The surface this binder covers is a loop and the helices around it, a patch of mixed charges and exposed backbone on a MarR family transcriptional regulator from Rhodospirillales.

Target sequence: MPGPRDRPTTQNGGPMLQLDSFIPYRINVLAKRISKALATRYQEQFGISVPEWRVLAILGREQPLSSNDLVERSQMDKAKVSRAVAALVDRGFLSRAVHPDDQRLLQLRFTAAGRALYERIAPLALAWQQQLLDALPPDDRAALTRLIDRMEERLREMDGV

The starting design is a helical minibinder of 94 residues: GGLDRARRAVLEAIRKASPERRERLRRHLDRVRRAIDSGASRAEVLDLLRRALFVVIDDDDDVSDVQSVLSRADPGAIRGFVEFMFRALDEAEQ

Computed backbone of the complex, before any changes:
């Protein structure tokens, strides 16, 4: 890890990011690698893409939800959510229903087949997480959770939320 | 058109795939062929094909694009696509 005196500069004398120690870059790359590795447990077996699994996982926690709710909770762009929802509806895993309080709003929930699919994938995802984390001593697992929570809290403080 | 682009994308993926991935793909395609021969529904055939595509295509958007083309194709074109994939596997093994 470079100290202040060891920071490299550009050819024009300005500072240069050291990506191997730049935490936002490291977290982003790790998250993508985790997502890809986890996907090997369900993509081939169930024919479910990463965006589709994210939609299923969110609905498994809370339903019904609108597409806008899914965009907010998933951190996926609107087009990617729309495509994933459409595929899941077309394949019979999700149903659309008119919102009871506003007929212009569409809400999404599991069908029976969608519930069954979620219940088959979720244990595989949990087992994969356990396999990933088993290499960490229990104190490090607990610290990892606390550090993620603290970073999320700090981001909210910095944004004024 | 769209079917030609889908064939090119799949051919490229098969050529880049490891021998282990190619073997897994062949097992999936055998399952698809048997489903077609036994009169399985269009939805079941497309589901099995989607699972096969994930073996060799890493990009979810590319899988979705190929699937979209196949979902609009007639049954003969779907069977033709499966046989094209078998031929591509045979060529890659030589």
């Amino acid at each position: 890890m470079p100290g202040p005196r060891d920071r490299p500069t550009t050819q024009n004398g300005g500072p240069m990011l050291q990506l191997d120690s730049f935490i936002p870059y490291r977290i982003n790359v790790l998250a993508k690698r985790i997502s890809k590795a986890l996907a090997t447990r369900y993509q081939e077996q169930f024919g479910i893409s990463v965006p589709e699994w994210r939609v299923l996982a969110i609905l498994g926690r809370e339903q019904p939800l609108s597409s806008n709710d899914l965009v907010e909770r998933s951190q996926m762009d609107k087009a990617k959510v729309s495509r994933a929802v459409a595929a899941l509806v077309d394949r019979g895993f999700l149903s659309r229903a008119v919102h009871p309080d506003d007929q212009r709003l569409l809400q999404l929930r599991f069908t029976a087949a969608g519930r069954a699919l979620y219940e088959r994938i979720a244990p595989l995802a949990l087992a994969w997480q356990q396999q990933l984390l088993d290499a960490l001593p229990p104190d490090d697992r607990a610290a990892l959770t606390r550090l993620i929570d603290r970073m999320e809290e700090r981001l909210r403080e910095m944004d004024g939320v | 058109g769209g079917l030609d682009r889908a064939r090119r994308a799949v051919l490229e993926a098969i050529r880049k795939a490891s021998p282990e991935r190619r073997e897994r793909l062949r097992r999936h395609l055998d399952r698809v062929r048997r489903a077609i021969d036994s009169g399985a529904s269009r939805a079941e055939v497309l589901d099995l094909l989607r699972r096969a595509l994930f073996v060799v295509i890493d990009d979810d958007d590319d899988v979705s694009d190929v699937q979209s083309v196949l979902s609009r194709a007639d049954p003969g074109a779907i069977r033709g696509f499966v046989e094209f994939m078998f031929r591509a596997l045979d060529e890659a093994e030589q």

Nothing here was measured in the laboratory: all structures and effects on binding are computed. Each mutant is compared with the baseline, the best design up to that point. Mutations are always in the binder.

## Position 64

What happens when S64Y puts a large aromatic side chain on helix 4? Predicted affinity stays about the same. Serine only grazes the target's R83, whereas tyrosine rests against target S49 and R83 and hydrogen-bonds to S49 and E52. These extra contacts bring no clear gain, and the baseline is kept.

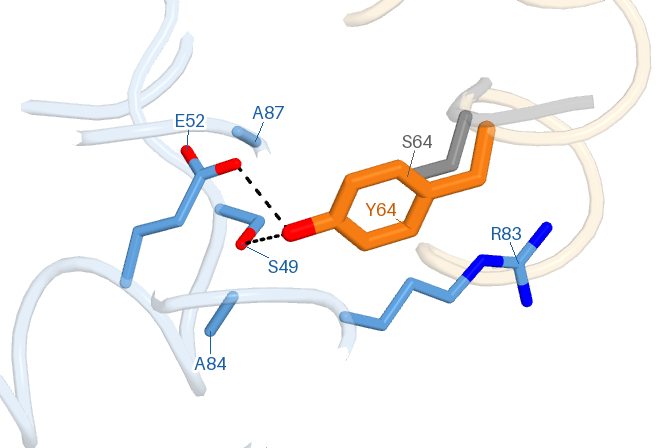
S64Y near target S49, E52, R83, A84 and A87, with the old side chain gray, the new one orange and target residues blue. Dashes in these pictures mark polar contacts in a single prediction; the description keeps to bonds found in a majority of the models.

## Position 38

Does S38A, which removes a hydroxyl from helix 2, matter? Predicted binding is essentially unchanged. Neither serine nor alanine makes lasting contact with the target, which probably explains the indifference. S38 stays.

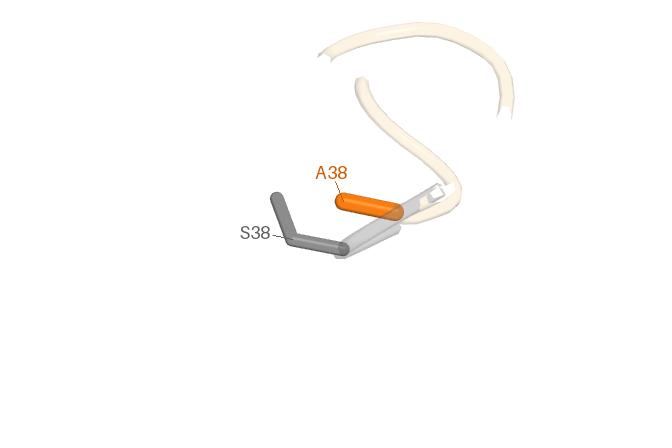
S38A, with no target residue close enough to draw.

## Tryptophan at 24

How does R24W, also in helix 2, fare? Predicted affinity falls sharply. The arginine forms a salt bridge with E44 in the target loop, while the mutant cannot be placed on the target with confidence. Tryptophan has no charge to offer a glutamate, a likely reason. The baseline stands.

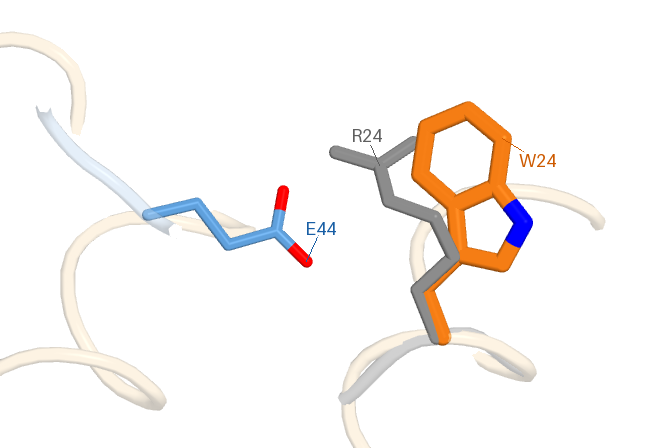
R24W beside target E44, with the mutant laid onto the earlier pose.

## Lysine at 51

Can R51K exchange one positive residue for another in helix 3? The mutant is about level by the score. Arginine lies against target Q45 and F46 and hydrogen-bonds to the backbone of Q45. Lysine loses that bond but still reaches both residues, so the bond itself seems dispensable. With nothing gained, R51 stays.

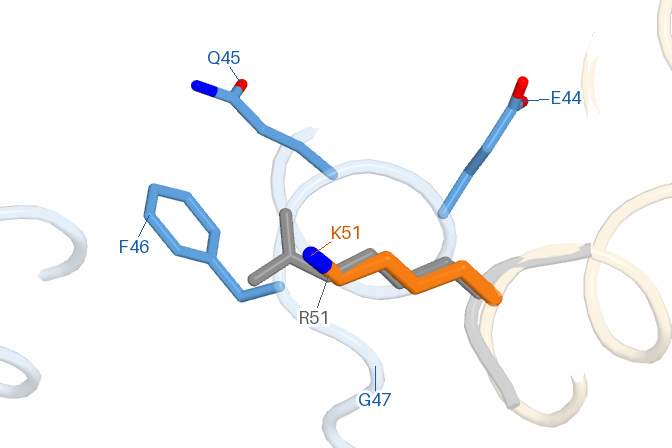
R51K beside target E44, Q45, F46 and G47.

## Position 67

What does Q67S, a shortening in helix 4, do? It leaves predicted affinity much as it was. Neither side chain engages the target steadily, so belonging to a helix at the interface does not make a residue part of that interface. The mutation is not kept.

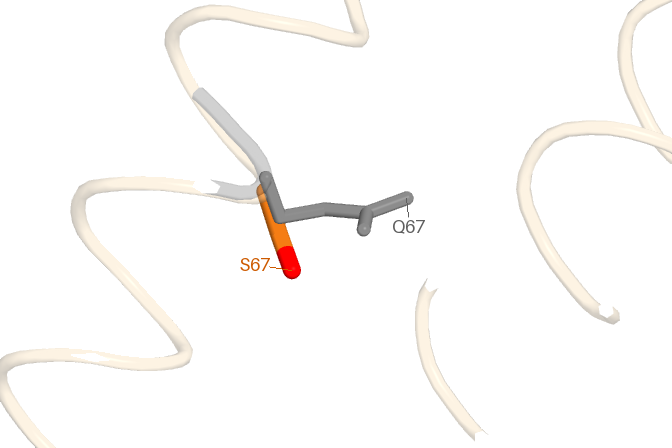
Q67S, with no target residue in drawing range.

## Positions 55, 60 and 65

What comes of combining V55R in helix 3 with D60M and D65F in helix 4? The mutant is a far poorer predicted binder, and its position on the target is uncertain.

In the baseline, V55 touches target E44, and D65 forms a salt bridge with target R83. D60 hydrogen-bonds to the target's Q43 and V50 backbone while resting against S49 and P51. Hydrophobic side chains cannot reproduce the aspartates' polar bonds, but the arginine could also be responsible. All three are dropped.

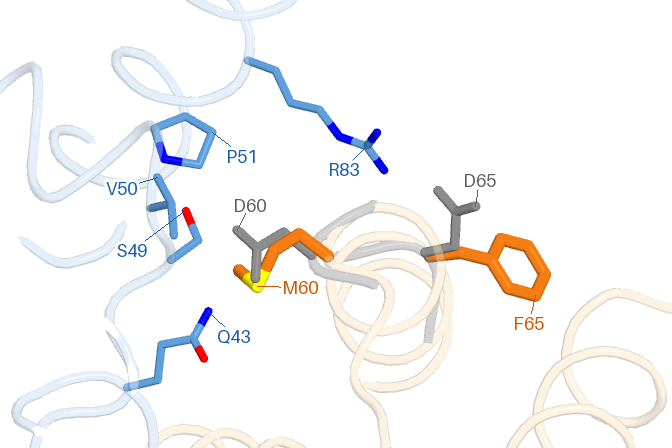
D60M and D65F near target Q43, S49, V50, P51 and R83, with the mutant laid onto the earlier pose.

## Valine at 51

Where does R51V leave the design? It is predicted to weaken binding greatly. Valine touches target E44, giving up the arginine's hold on Q45 and F46. Since lysine is tolerated, the position appears to need length, positive charge or both. Valine is also less comfortable in a helix. R51 remains.

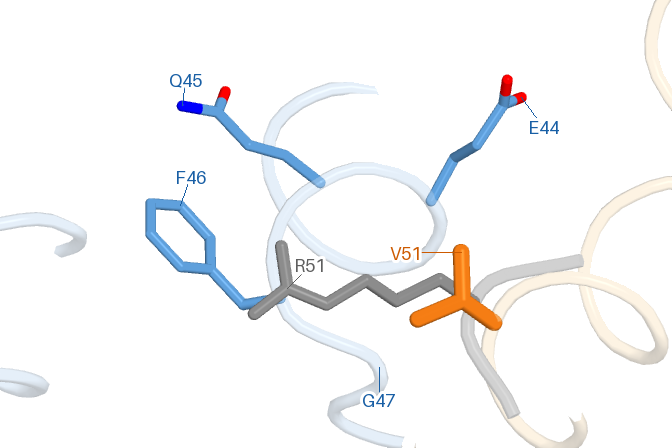
R51V beside target E44, Q45, F46 and G47.

## Positions 51, 54 and 55

How does helix 3 respond to R51L, F54I and V55I together? Predicted affinity drops steeply, and no reliable arrangement of the complex emerges. The baseline's F54 spreads across target Q43, G47, I48 and S49, with R51 and V55 meeting the same loop. Branched aliphatic side chains may be unable to replace a flat ring and a long charged arm, though their effects cannot be separated. None is kept.

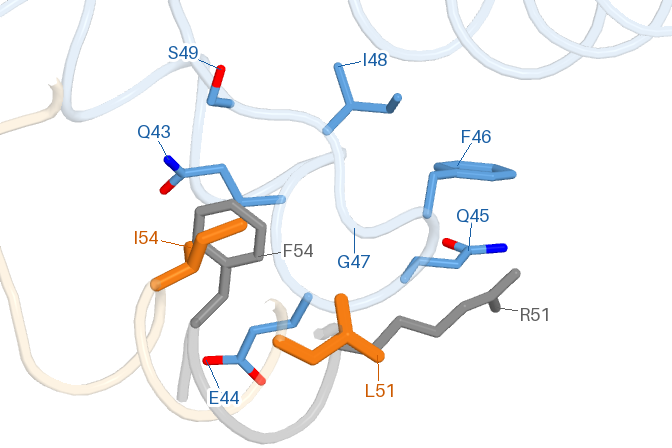
F54I and R51L along the target loop from Q43 to S49.

## Alanine at 24

What if R24A reduces this side chain to a methyl group? The mutant is far inferior by the score and is set aside. The salt bridge to target E44 gives way to a faint touch. With both a small and a bulky neutral residue faring badly, loss of the charge pair is a likelier cause than crowding alone.

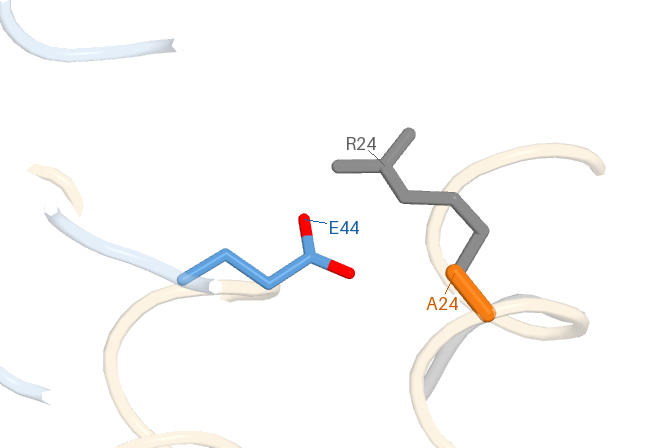
R24A beside target E44.

## Tyrosine at 60

Is D60Y, in helix 4, a useful exchange? It yields a poorer predicted binder. Tyrosine lies along target S49, V50 and P51 and hydrogen-bonds to K80, but loses the aspartate's bonds to Q43 and the V50 backbone. A compact carboxylate seems better suited to accepting those bonds, and D60 stays.

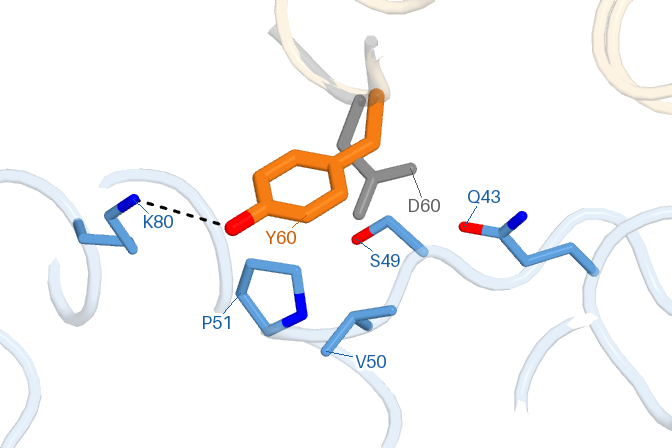
D60Y among target Q43, S49, V50, P51 and K80.

## Positions 9, 64 and 68

What do A9T in helix 1 and S64Y and S68D in helix 4 do as a set? Predicted affinity rises, and all three enter the baseline.

Position 9 has no steady contact before or after. Y64, replacing a serine that only brushes target R83, hydrogen-bonds to target S49 and E52 and nestles against both and R83. D68 adds a salt bridge to R83 where serine had no lasting partner. That bridge is a plausible contributor, since S64Y alone changes little, but neither S68D nor A9T is tested separately.

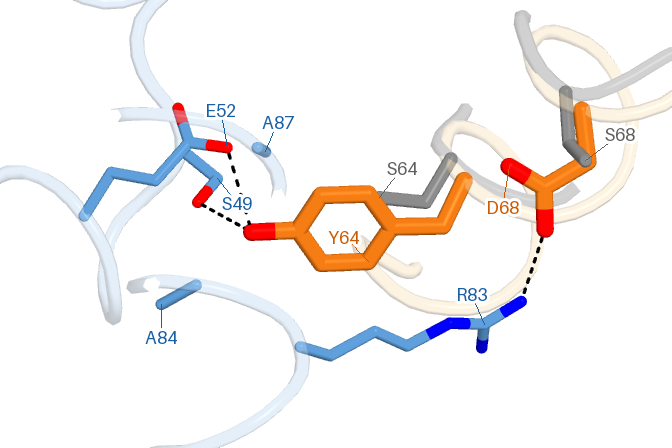
S64Y and S68D near target S49, E52, R83, A84 and A87.

## Positions 47, 54 and 65

Are D47E, F54W and D65E, each a larger relative of the original, interchangeable with what they replace? Together they are predicted to weaken binding severely, and the baseline holds.

E47 keeps the salt bridge to target R91, but W54 loses the phenylalanine's contact with target I48, and E65 only skims R83 instead of pairing with it. Elsewhere, the binder's R50 loses its bridge to target E52, and D60 lets go of Q43 and S49. The added bulk may disturb the overall fit, though no single mutation can be blamed.

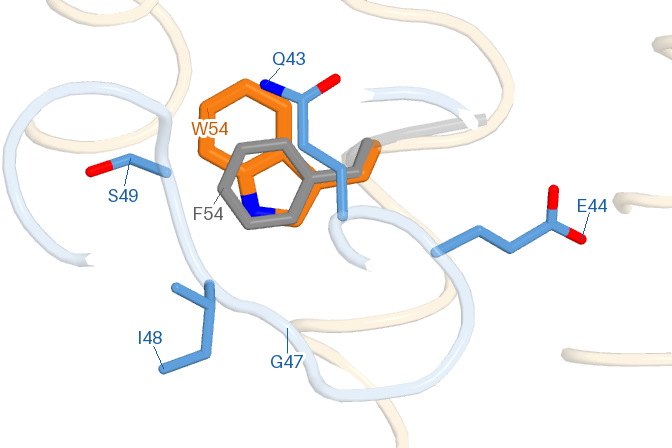
F54W beside target Q43, E44, G47, I48 and S49.

## Positions 47, 54 and 64

What follows from D47Y, F54V and Y64F? Predicted affinity falls a long way, so none is carried forward.

Y47 trades the salt bridge with target R91 for glancing contacts. V54 touches Q43 and E44 but no longer covers G47, I48 and S49. F64, lacking a hydroxyl, loses the bonds to S49 and E52 and sits against P51, K80, R83 and A84. The binder's R51 also moves its backbone hydrogen bond from target Q45 to E44 and leaves F46, while V55 leaves E44. The binder seems to have shifted under the combined changes.

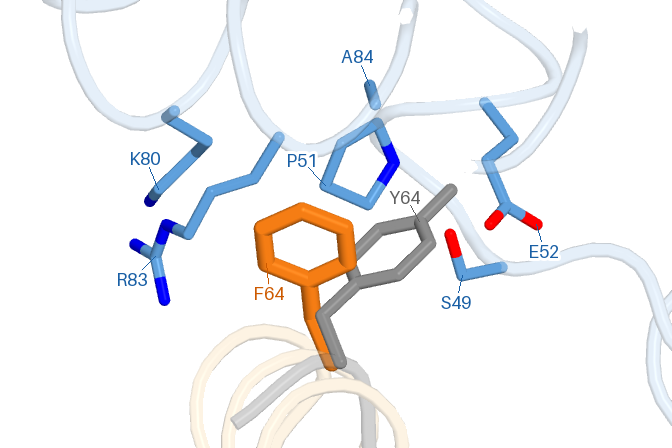
Y64F near target S49, P51, E52, K80, R83 and A84, with the old binder laid onto the new pose.

## Lysine at 24

How does R24K, which preserves the positive charge, compare? It is inferior by the score, though less drastically than the neutral substitutions were. Lysine keeps the salt bridge and lies against target E44, and the binder's R51 now touches E44 too. These contacts do not explain the decline. Arginine's broad guanidinium group may simply pair better with a carboxylate, and it is retained.

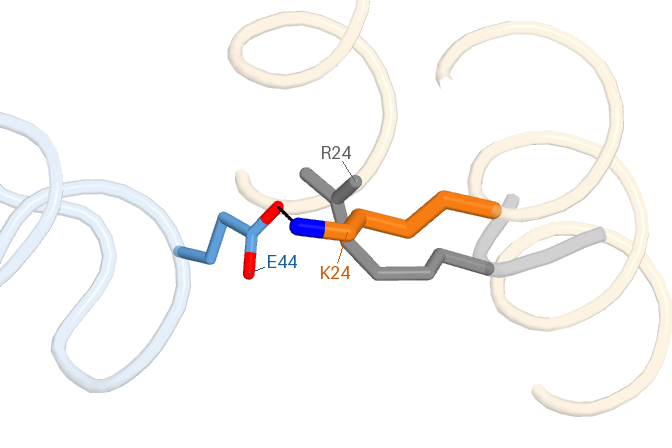
R24K beside target E44.

## Alanine at 55

What is the effect of trimming helix 3 with V55A? The mutant is a better predicted binder and becomes the baseline. Alanine still touches target E44, as valine did, and the binder's R51 and F54 now rest against E44 as well. The smaller side chain may let the helix settle closer to the loop, and alanine's preference for helices may also help.

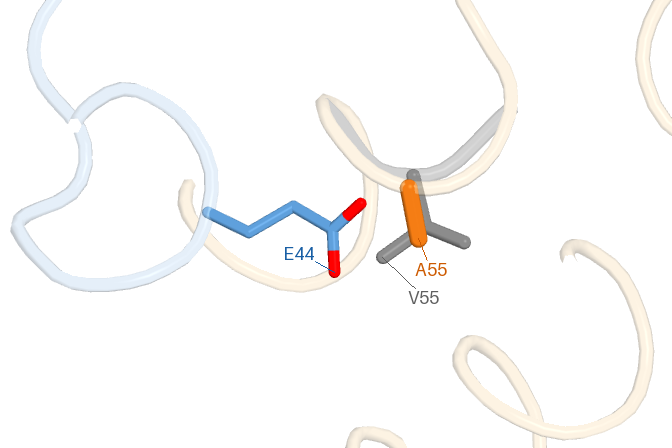
V55A beside target E44.

## Positions 51, 58 and 64

How do R51F, D58M in the loop after helix 3, and Y64T work together? Predicted affinity falls heavily, and the baseline is unchanged.

F51 lies against target Q45, F46 and G47, without the arginine's charge, backbone bond or contact with E44. Position 58 remains marginal, brushing target K36 and now T40. T64 merely grazes R83, abandoning S49 and E52. The binder's D61 also loses its bridge to R83, and D60 slips from S49 and P51 toward V50. A new contact between binder R50 and target R91 does not appear to compensate. The blame cannot be divided among the three.

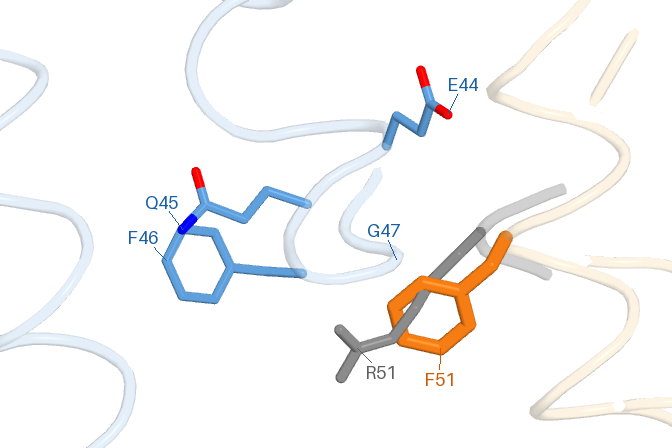
R51F beside target E44, Q45, F46 and G47.

## Lysine at 24, alongside A55

Does R24K behave differently with A55 in place? Again it is predicted to weaken binding. Here arginine both lies against target E44 and forms a salt bridge with it, while lysine keeps only the bridge. The same outcome in both backgrounds suggests that charge alone is not enough, and R24 stays.

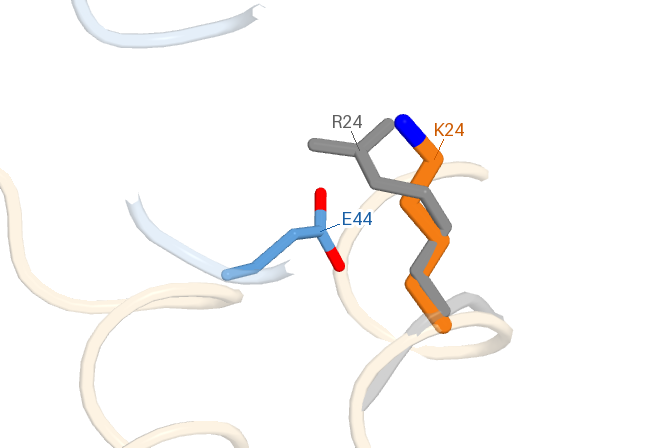
R24K beside target E44, in the design carrying A55.

## What the target wants

The best design carries A9T, V55A, S64Y and S68D. It is a far better predicted binder than the start, and its interface is modelled with confidence.

Final sequence: GGLDRARRTVLEAIRKASPERRERLRRHLDRVRRAIDSGASRAEVLDLLRRALFAVIDDDDDVYDVQDVLSRADPGAIRGFVEFMFRALDEAEQ

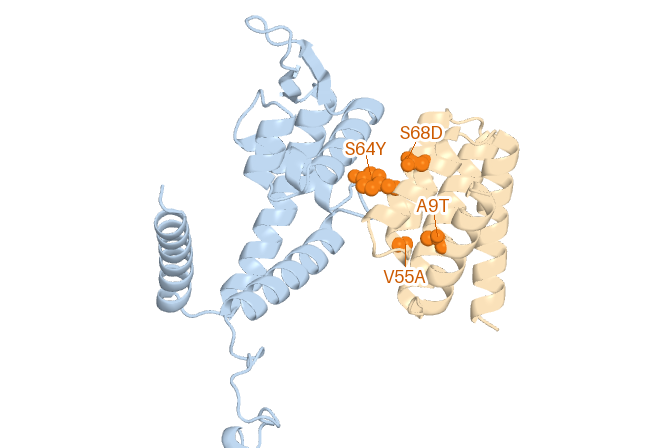
The final complex, with the target pale blue, the binder pale orange and side chains that differ from the start as orange spheres.

Around the target's E44, the predictions favor arginine at binder position 24 and a small alanine at 55, with H28 supplying a hydrogen bond. Along the rest of that loop they favor a long positive residue at 51, either arginine or lysine, and a compact aspartate at 60. F54 covers the loop and is worth keeping, although its replacements appear only in combinations.

Beyond the loop, the favored design matches charges: binder D47 with target R91, R50 with E52, D61 with K80 and R83, and D65 and D68 with R83. Y64 fits against the target's S49, E52 and R83, but gives no clear predicted gain alone.

The predictions argue against neutral residues or even lysine at 24, valine at 51 and tyrosine at 60, and more tentatively against enlarging several interface residues at once or stripping the acids that face the target's basic patch. The changes tried away from the interface, at 38 and 67, do little, and extra contacts alone are no assurance of stronger predicted binding.